The starting design is a 72-residue minibinder aimed at a ketosteroid isomerase from Alphaproteobacteria.

Target: MASFPPNTGTARTTDTAETNKAIVRRAFEEWANGGTRFFDILDDKAKWTIAGSGTSAQTFHDRNAFLAGGYGPIADRFATPMKPEVLGIYADGDEVIIRWDGAAEMKDGQTYRNSYAWFFRMRSGKVIEATAFLDLPTYDAALDGKPLPPWPTI

Starting design: MENYTKEEAKKILIEYLESQGLDLEKFKKGDISFAYLVYEVDSLYEKFSEIGTKEELEEVKRMREIMKILMQ

Co-folded model of the target and the binder:
């Protein structure tokens, strides 16, 4: 006589996605409230891809490369910290997807606005791969100290 | 505090971070942003506030004073 325990694999997969979503949601909430440590969510070896074309489109092959080459240069243009507004967070297994709008006042007096979709692959509570979609014409103009393209309102 | 130029402060902070084991050689020194340097110095400040020696904490506090020059 033998019986098998109930299969709990599906419940654990759902809990993994909800755990990953909660981790990412908290990081965005802390950022929106003035936190400065958002990118501590990245594993040391995390890859970060800026999707698209042009000079800013590239892959950073670890966390320090991303901080130095991706985060730092745009952050140096801002007079006020980026303020994210999350529009939605979705998770499926190890992947979390975030739609968010960002805004910052720039040192040159312009207002930077952008719309983002970030795709995070999670492992052990850290991001191991990220792909960022955003408006690169606006991003590049901000990096280059140029007049920003008009930002349409919705 | 000494009268450091932004360029001098940047050099001091880069050398400090390298002394703490960060590999910054793969970045062009002229391309290292101030915001990146601030991020990494503050990472060390958090670490040494929790588990550092008194000397480590005092040194990173001096680096945080120097990095205020970059933020002006």
């Amino acid at each position: 006589m033998a019986s098998f325990p109930p299969n709990t694999g599906t419940a654990r997969t759902t809990d993994t996605a909800e755990t990953n979503k909660a981790i990412v949601r908290r990081a965005f909430e802390e950022w929106a409230n003035g936190g400065t440590r958002f990118f501590d969510i990245l594993d040391d070896k995390a890859k970060w891809t800026i999707a698209g074309s042009g000079t800013s489109a590239q892959t950073f092959h670890d966390r320090n490369a991303f901080l130095a080459g991706g985060y730092g240069p745009i952050a140096d243009r801002f007079a006020t910290p980026m303020k994210p507004e999350v529009l939605g967070i979705y998770a499926d297994g190890d992947e979390v997807i975030i739609r968010w709008d960002g805004a910052a006042e720039m040192k040159d007096g312009q207002t930077y606005r952008n719309s983002y979709a970030w795709f995070f692959r999670m492992r052990s509570g850290k991001v191991i791969e990220a792909t960022a979609f955003l408006d690169l014409p606006t991003y590049d103009a901000a990096l280059d100290g140029k007049p920003l393209p008009p930002w349409p309102t919705i | 505090m000494e009268n450091y130029t932004k360029e001098e402060a940047k050099k001091i902070l880069i050398e400090y971070l390298e002394s703490q084991g960060l590999d910054l050689e793969k970045f062009k020194k002229g391309d290292i942003s101030f915001a990146y340097l601030v991020y990494e110095v503050d990472s060390l400040y958090e670490k040494f506030s929790e588990i550092g020696t008194k000397e480590e904490l005092e040194e990173v506090k001096r680096m945080r004073e120097i990095m205020k020059i970059l933020m002006q």

The binder lays its second helix and the preceding loop along the target's Asn64 to Asp76 stretch, and also reaches the target's Arg37, Phe39 and Asp40. Every structure and outcome here comes from computer prediction, with nothing measured at the bench. Each variant is compared with the parent, the best design so far, and swaps are always in the binder.

## Variant 1

Ala35 packs against target Gly72 and Ala75 and hydrogen-bonds to Asp76 through its backbone, while Glu40 grazes target Asn64 and Leu67. What is the predicted net effect of Ala35 to Val with Glu40 to Ser?

Result: A large loss, with no reliable pose. Valine branches close to the backbone and may suit this helix poorly, but either swap could be responsible.

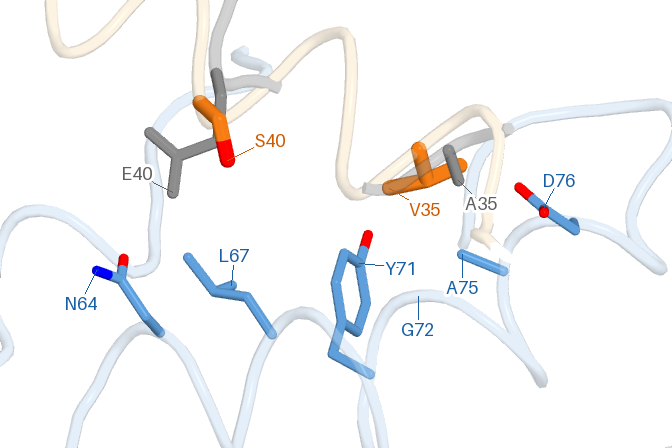
Ala35 to Val and Glu40 to Ser near target Leu67, Gly72 and Asp76, with old side chains gray, new ones orange and target residues blue. Here and below, any dashes link polar atoms that lie close in one sampled model; the text goes by what most predictions agree on, which may be fewer bonds.

## Variant 2

Phe34 makes a backbone hydrogen bond to target Asp76. Tyr39 packs against target Arg37, Phe39, Leu67 and Tyr71 and hydrogen-bonds to Arg37, Phe39 and Asp40. Do Phe34 to Val and Tyr39 to Leu strengthen predicted binding?

Result: No, it gets far weaker, and the model cannot place the binder. Losing tyrosine's ring and hydroxyl is a plausible cause, though untested alone.

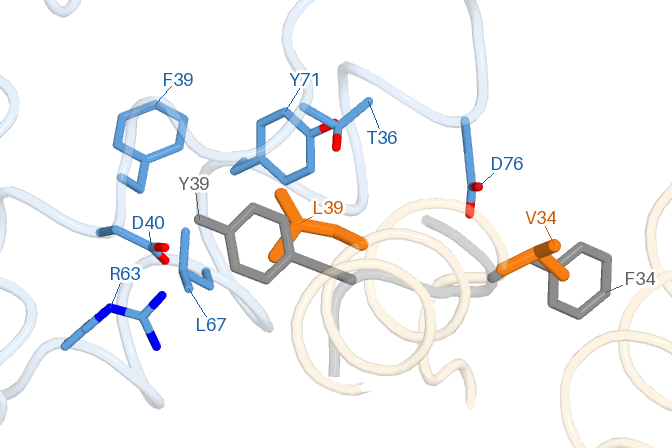
Tyr39 to Leu and Phe34 to Val near target Phe39, Asp40 and Asp76.

## Variant 3

Tyr36 rests on target Leu67 and Ala68. Does Tyr36 to Leu push predicted affinity up or down?

Result: Sharply down, with no settled pose. Leucine is also hydrophobic, so this patch probably needs tyrosine's broad ring or its hydroxyl.

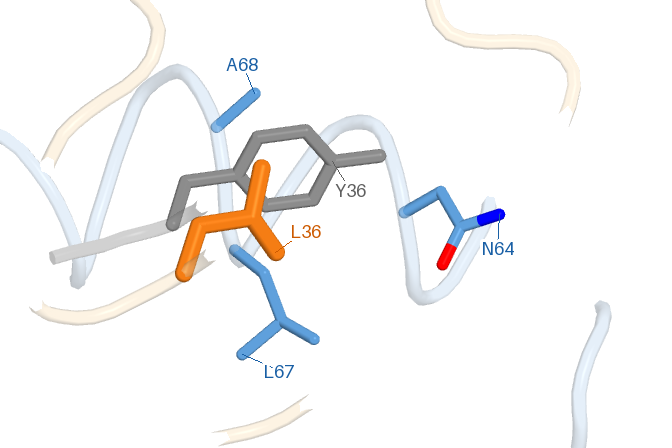
Tyr36 to Leu beside target Asn64, Leu67 and Ala68.

## Variant 4

Ala35 sits against target Gly72 and Ala75, and Glu40 brushes target Asn64 and Leu67. Would the model prefer Ala35 to Val with Glu40 to Asp over the parent?

Result: No, the parent is predicted to bind far better, and the variant docks unconvincingly. Valine has now fared badly with different partners, which casts suspicion on it.

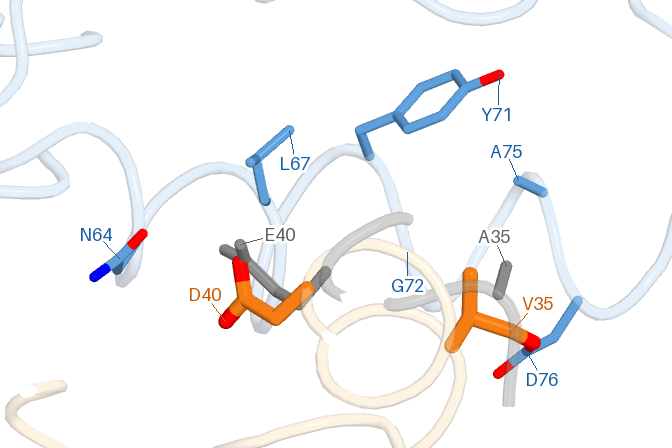
Ala35 to Val and Glu40 to Asp near target Asn64, Gly72 and Ala75.

## Variant 5

Asp42 lightly touches target Arg37, and Ser43 hydrogen-bonds to it. If built, would Asp42 to Lys with Ser43 to Asn be expected to beat the parent?

Result: Probably not; it falls far short, without a dependable pose. Lysine could repel the arginine, or asparagine could disrupt the hydrogen bond.

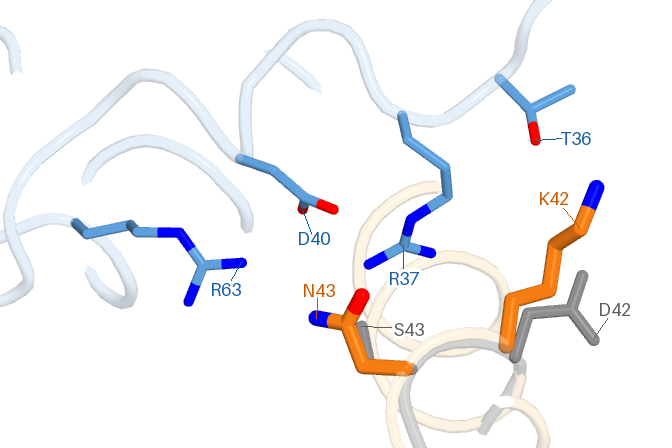
Ser43 to Asn and Asp42 to Lys, overlaid on the parent's pose near target Arg37 and Asp40.

## Variant 6

Ala35 meets target Gly72 and Ala75, while Tyr39 links the target's Arg37 region to Leu67 and Tyr71. How do Ala35 to Tyr and Tyr39 to Asn change predicted binding overall?

Result: A large loss, leaving the placement uncertain. Asparagine is probably too short to span tyrosine's contacts, so this says little about position 35.

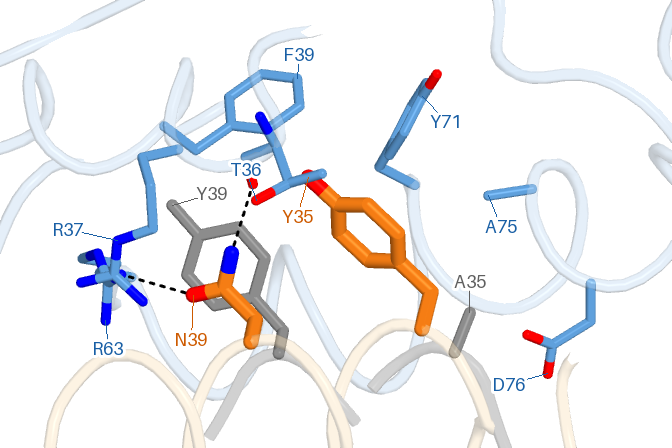
Tyr39 to Asn and Ala35 to Tyr near target Arg37, Phe39, Tyr71 and Ala75.

## Variant 7

Ser33, just before the helix, nestles against target Gly72 and Pro73. Does Ser33 to Tyr strengthen modelled binding?

Result: No, it weakens greatly, and no clear pose emerges. A bulky ring probably cannot fit this close to the target's backbone.

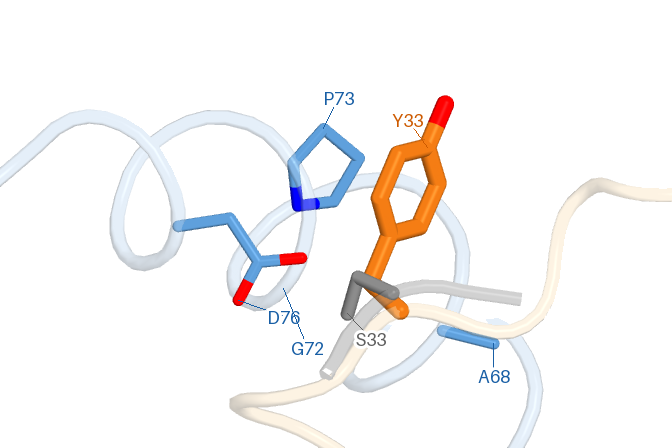
Ser33 to Tyr beside target Gly72, Pro73 and Asp76.

## Variant 8

Phe27, in the loop, covers target Asn64, Ala65 and Ala68, and Glu46 forms a salt bridge with target Arg37. Which way do Phe27 to Ala and Glu46 to Asp move predicted affinity?

Result: Neither direction, it seems. Ala27 makes no steady contact, Asp46 only skims Arg37, and binder Lys26 loses its salt bridge to target Asp62. New packing of binder Ala35 on Tyr71 and Tyr36 on Asn64 may compensate. The parent stays.

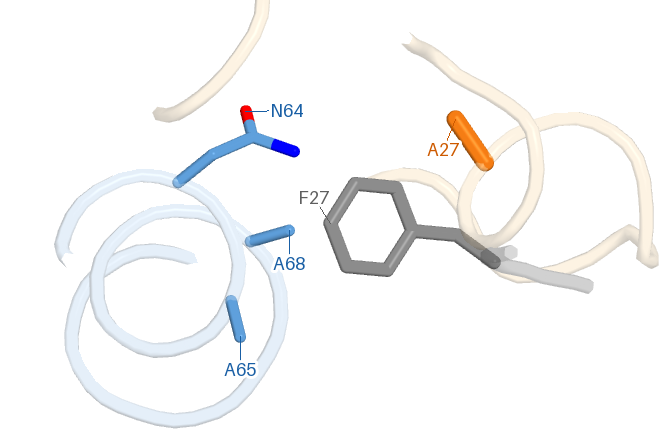
Phe27 to Ala beside target Asn64, Ala65 and Ala68.

## Variant 9

Tyr39 hydrogen-bonds to target Asp40 amid extensive packing, while binder Glu40 just reaches target Asn64 and Leu67. Would Tyr39 to Lys with Glu40 to Trp be favored for engaging the target?

Result: No, the model strongly prefers the parent and finds no firm pose. Lysine could pair with Asp40 but lacks a ring, and tryptophan may add crowding.

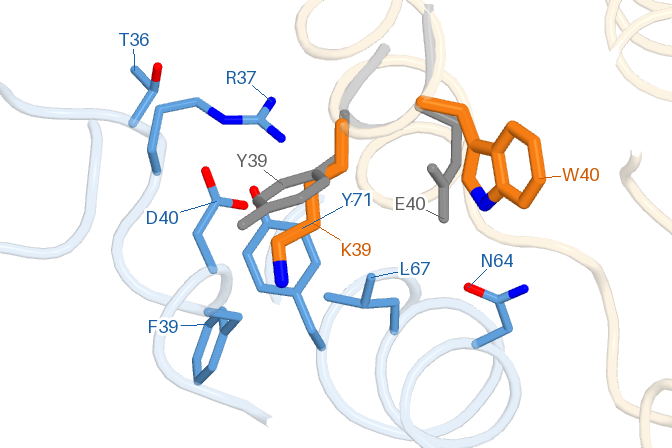
Tyr39 to Lys and Glu40 to Trp, overlaid on the parent's pose near target Arg37, Asp40 and Leu67.

## Variant 10

Ser33 and Ala35 both touch target Gly72, with Pro73 and Ala75 alongside. Would Ser33 to His with Ala35 to Leu be expected to outbind the parent?

Result: Probably not, by a wide margin; the docking is unreliable. Histidine may crowd position 33 as tyrosine seemed to, though leucine could contribute.

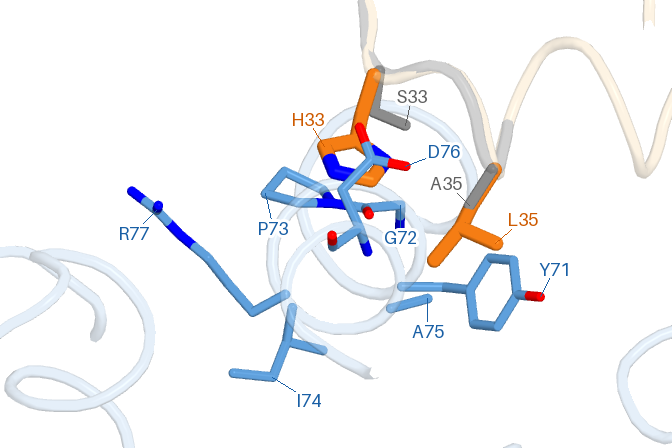
Ala35 to Leu and Ser33 to His, overlaid on the parent's pose near target Gly72, Pro73 and Ala75.

## Variant 11

Phe34 holds target Asp76 through its backbone, and Tyr39 packs among target Phe39, Leu67 and Tyr71. What is the computed net effect of Phe34 to His with Tyr39 to Thr?

Result: A large loss, with no trustworthy pose. Threonine keeps a hydroxyl but likely lacks the reach to use it. Histidine's share is unknown.

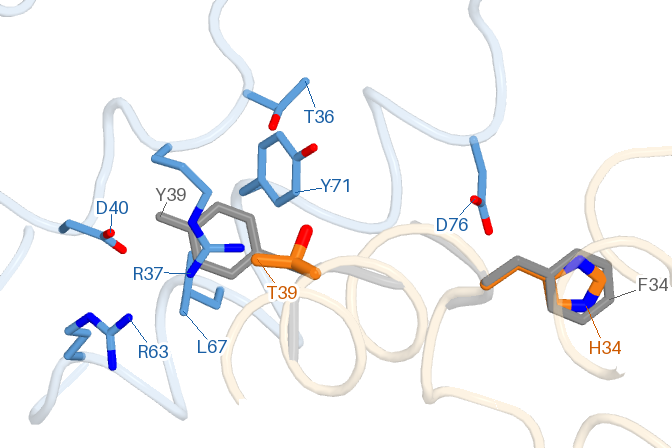
Tyr39 to Thr and Phe34 to His, overlaid on the parent's pose near target Asp40, Tyr71 and Asp76.

## Variant 12

Tyr39 packs against target Arg37, which Asp42 only grazes. Do Tyr39 to Gln and Asp42 to Glu strengthen predicted binding?

Result: No, it is much weaker, and the pose is unresolved. The second swap preserves charge, so the missing ring is the likelier cause.

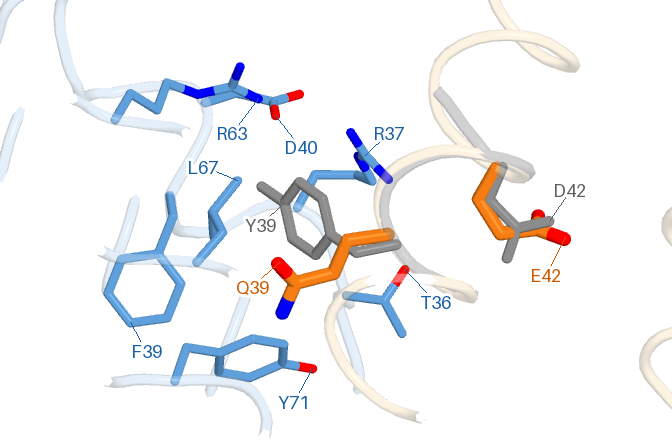
Tyr39 to Gln and Asp42 to Glu, overlaid on the parent's pose near target Arg37, Phe39 and Asp40.

## Variant 13

Glu40 makes marginal contact with target Asn64 and Leu67. Does Glu40 to Asn alone raise or lower predicted affinity?

Result: It rises, and this becomes the parent. Asn40 merely brushes Asn64, but binder Ala35 now packs on Tyr71, Tyr36 packs on Asn64, and Tyr39 gains a hydrogen bond to Arg37's backbone. The binder's Lys26 salt bridge and Phe27's contact with Ala65 disappear. A shorter, neutral side chain may let the helix settle better.

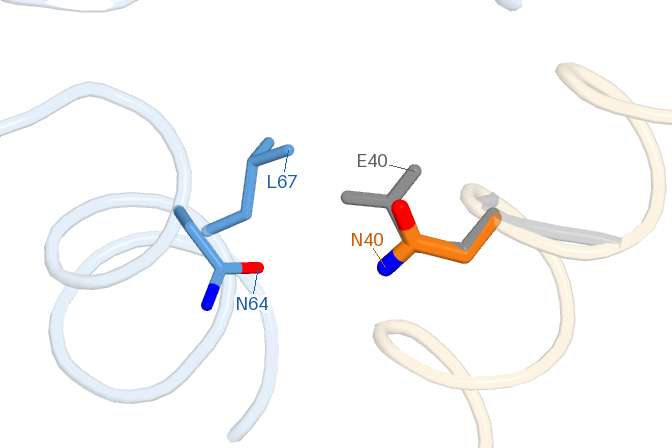
Glu40 to Asn beside target Asn64 and Leu67.

## Variant 14

Ala35 now touches target Tyr71, Gly72 and Ala75. Would the model prefer Ala35 to Thr?

Result: No, the parent is predicted to bind better. Thr35 keeps the packing and adds a hydrogen bond to Asp76, while binder Ser33 gains bonds to Gly72 and Asp76. However, binder Tyr36 loses one to Asn64, and Tyr39 loses those to the backbone of target Arg37 and Phe39. Branched like valine, threonine may nudge the helix out of place.

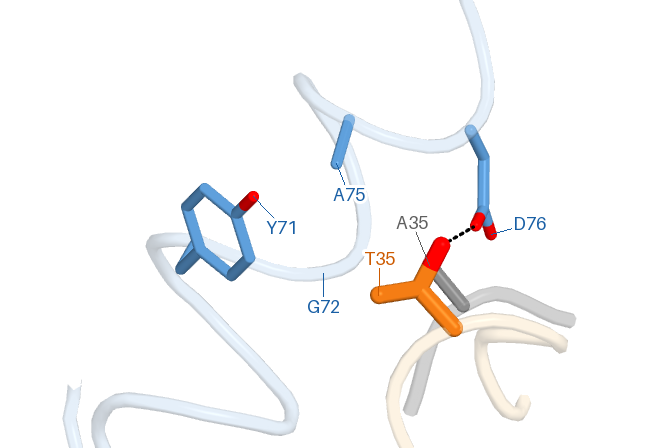
Ala35 to Thr beside target Tyr71, Gly72, Ala75 and Asp76.

## Variant 15

Asp42 lies at the edge of target Arg37, and Glu46 pairs with its charge. If built, would Asp42 to Lys with Glu46 to Asp be expected to beat the parent?

Result: Probably not; it trails badly and has no convincing pose. Asp46 was tolerated in variant 8, so repulsion between Lys42 and Arg37 is the stronger suspect.

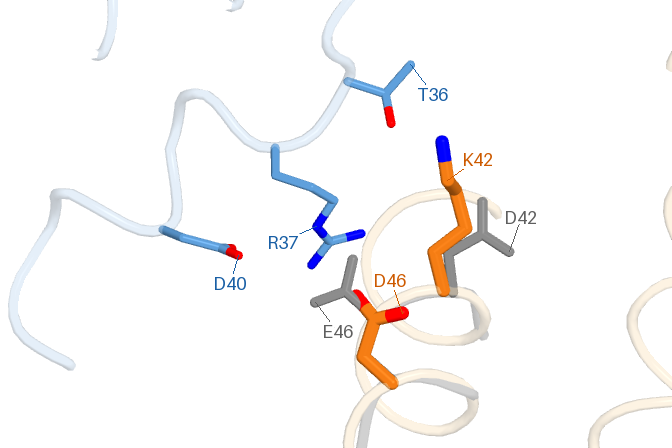
Glu46 to Asp and Asp42 to Lys, overlaid on the parent's pose near target Arg37 and Asp40.

## Variant 16

Phe34 contacts target Asp76 only through its backbone. What does Phe34 to Asn do to predicted binding?

Result: A net gain, giving a new parent that also carries Asn40. The backbone bond remains, and the contacts do not explain the improvement. Perhaps a polar side chain suits a spot where the ring had no target surface to cover.

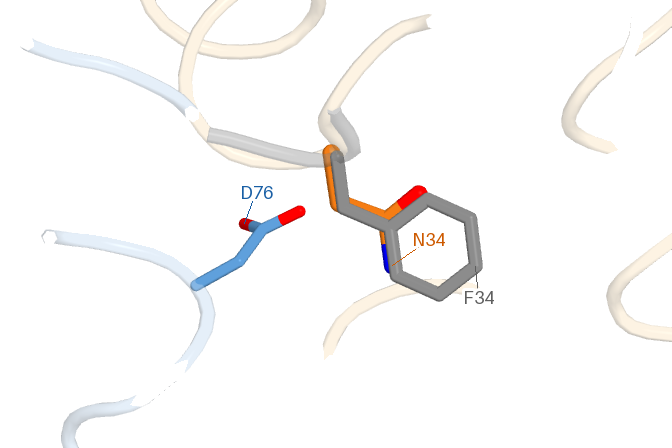
Phe34 to Asn beside target Asp76.

## Variant 17

Lys47, farther along the helix, has no lasting contact with the target. Does Lys47 to Tyr strengthen modelled binding?

Result: No, it becomes far weaker, and the pose is lost. The contacts offer no explanation; an effect on the binder's own structure is possible.

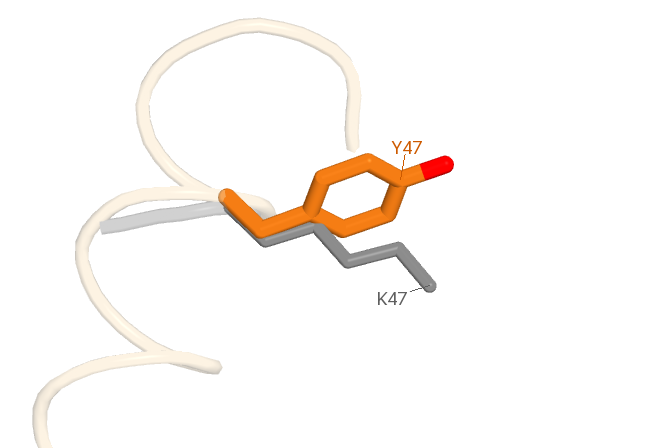
Lys47 to Tyr, overlaid on the parent's pose, with no target residue close enough to draw.

## Variant 18

Asp23, in the loop, skims target Asn64, and Ala35 packs against target Tyr71, Gly72 and Ala75. Do Asp23 to Lys and Ala35 to Tyr push predicted affinity up or down?

Result: Up, and both are kept. Lys23 still only skims Asn64, and Tyr35 retains alanine's partners, including the backbone bond to Asp76. Binder Phe27 shifts from Ala68 to Gly69, Glu25 packs on Ala65 near the like-charged Asp62, and Tyr39 loses hydrogen bonds to the backbone of target Arg37 and Phe39. The new ring may cover more surface, or lysine may suit the nearby acidic Asp62; neither swap is isolated.

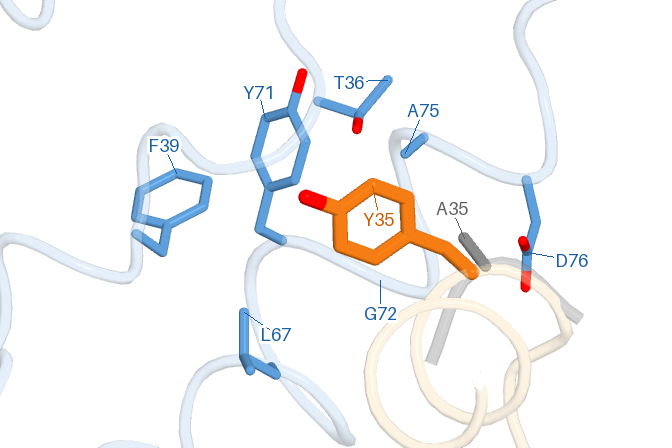
Ala35 to Tyr beside target Tyr71, Gly72, Ala75 and Asp76.

## The resulting design

The best design combines Asp23 to Lys, Phe34 to Asn, Ala35 to Tyr and Glu40 to Asn. It is predicted to bind far better than the start, with a confidently modelled interface.

Final design: MENYTKEEAKKILIEYLESQGLKLEKFKKGDISNYYLVYNVDSLYEKFSEIGTKEELEEVKRMREIMKILMQ

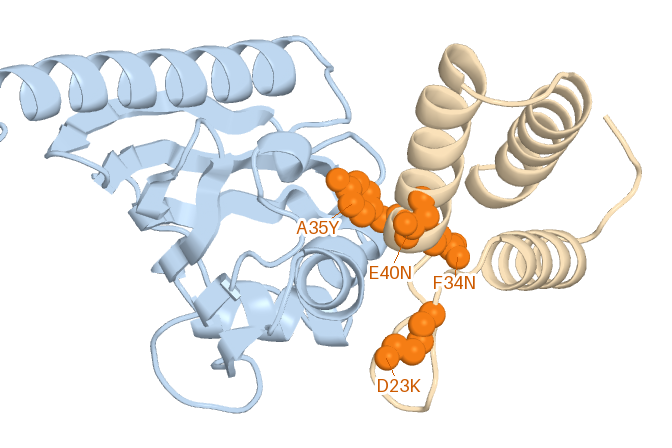
The final complex, with the target pale blue, the binder pale orange and side chains that differ from the start as orange spheres.

## What this target wants

The predictions favor tyrosine at binder position 36, over target Leu67 and Ala68, and at 39, where it combines packing with hydrogen bonding to target Asp40. Every replacement of Tyr39 fares badly, though always alongside another swap.

Near target Gly72 and Asp76, they favor a small serine at binder position 33 and asparagine at 34. Position 35 accepts alanine or, together with Lys23, tyrosine, while threonine and probably valine are best avoided. Neutral asparagine is preferred to glutamate at 40.

Facing target Arg37, the favored design keeps Asp42, Ser43 and Glu46, and lysine at 42 looks risky. The loop's Phe27 and the Glu46 salt bridge appear more negotiable, while tyrosine at 47 is disfavored even though Lys47 makes no steady contact.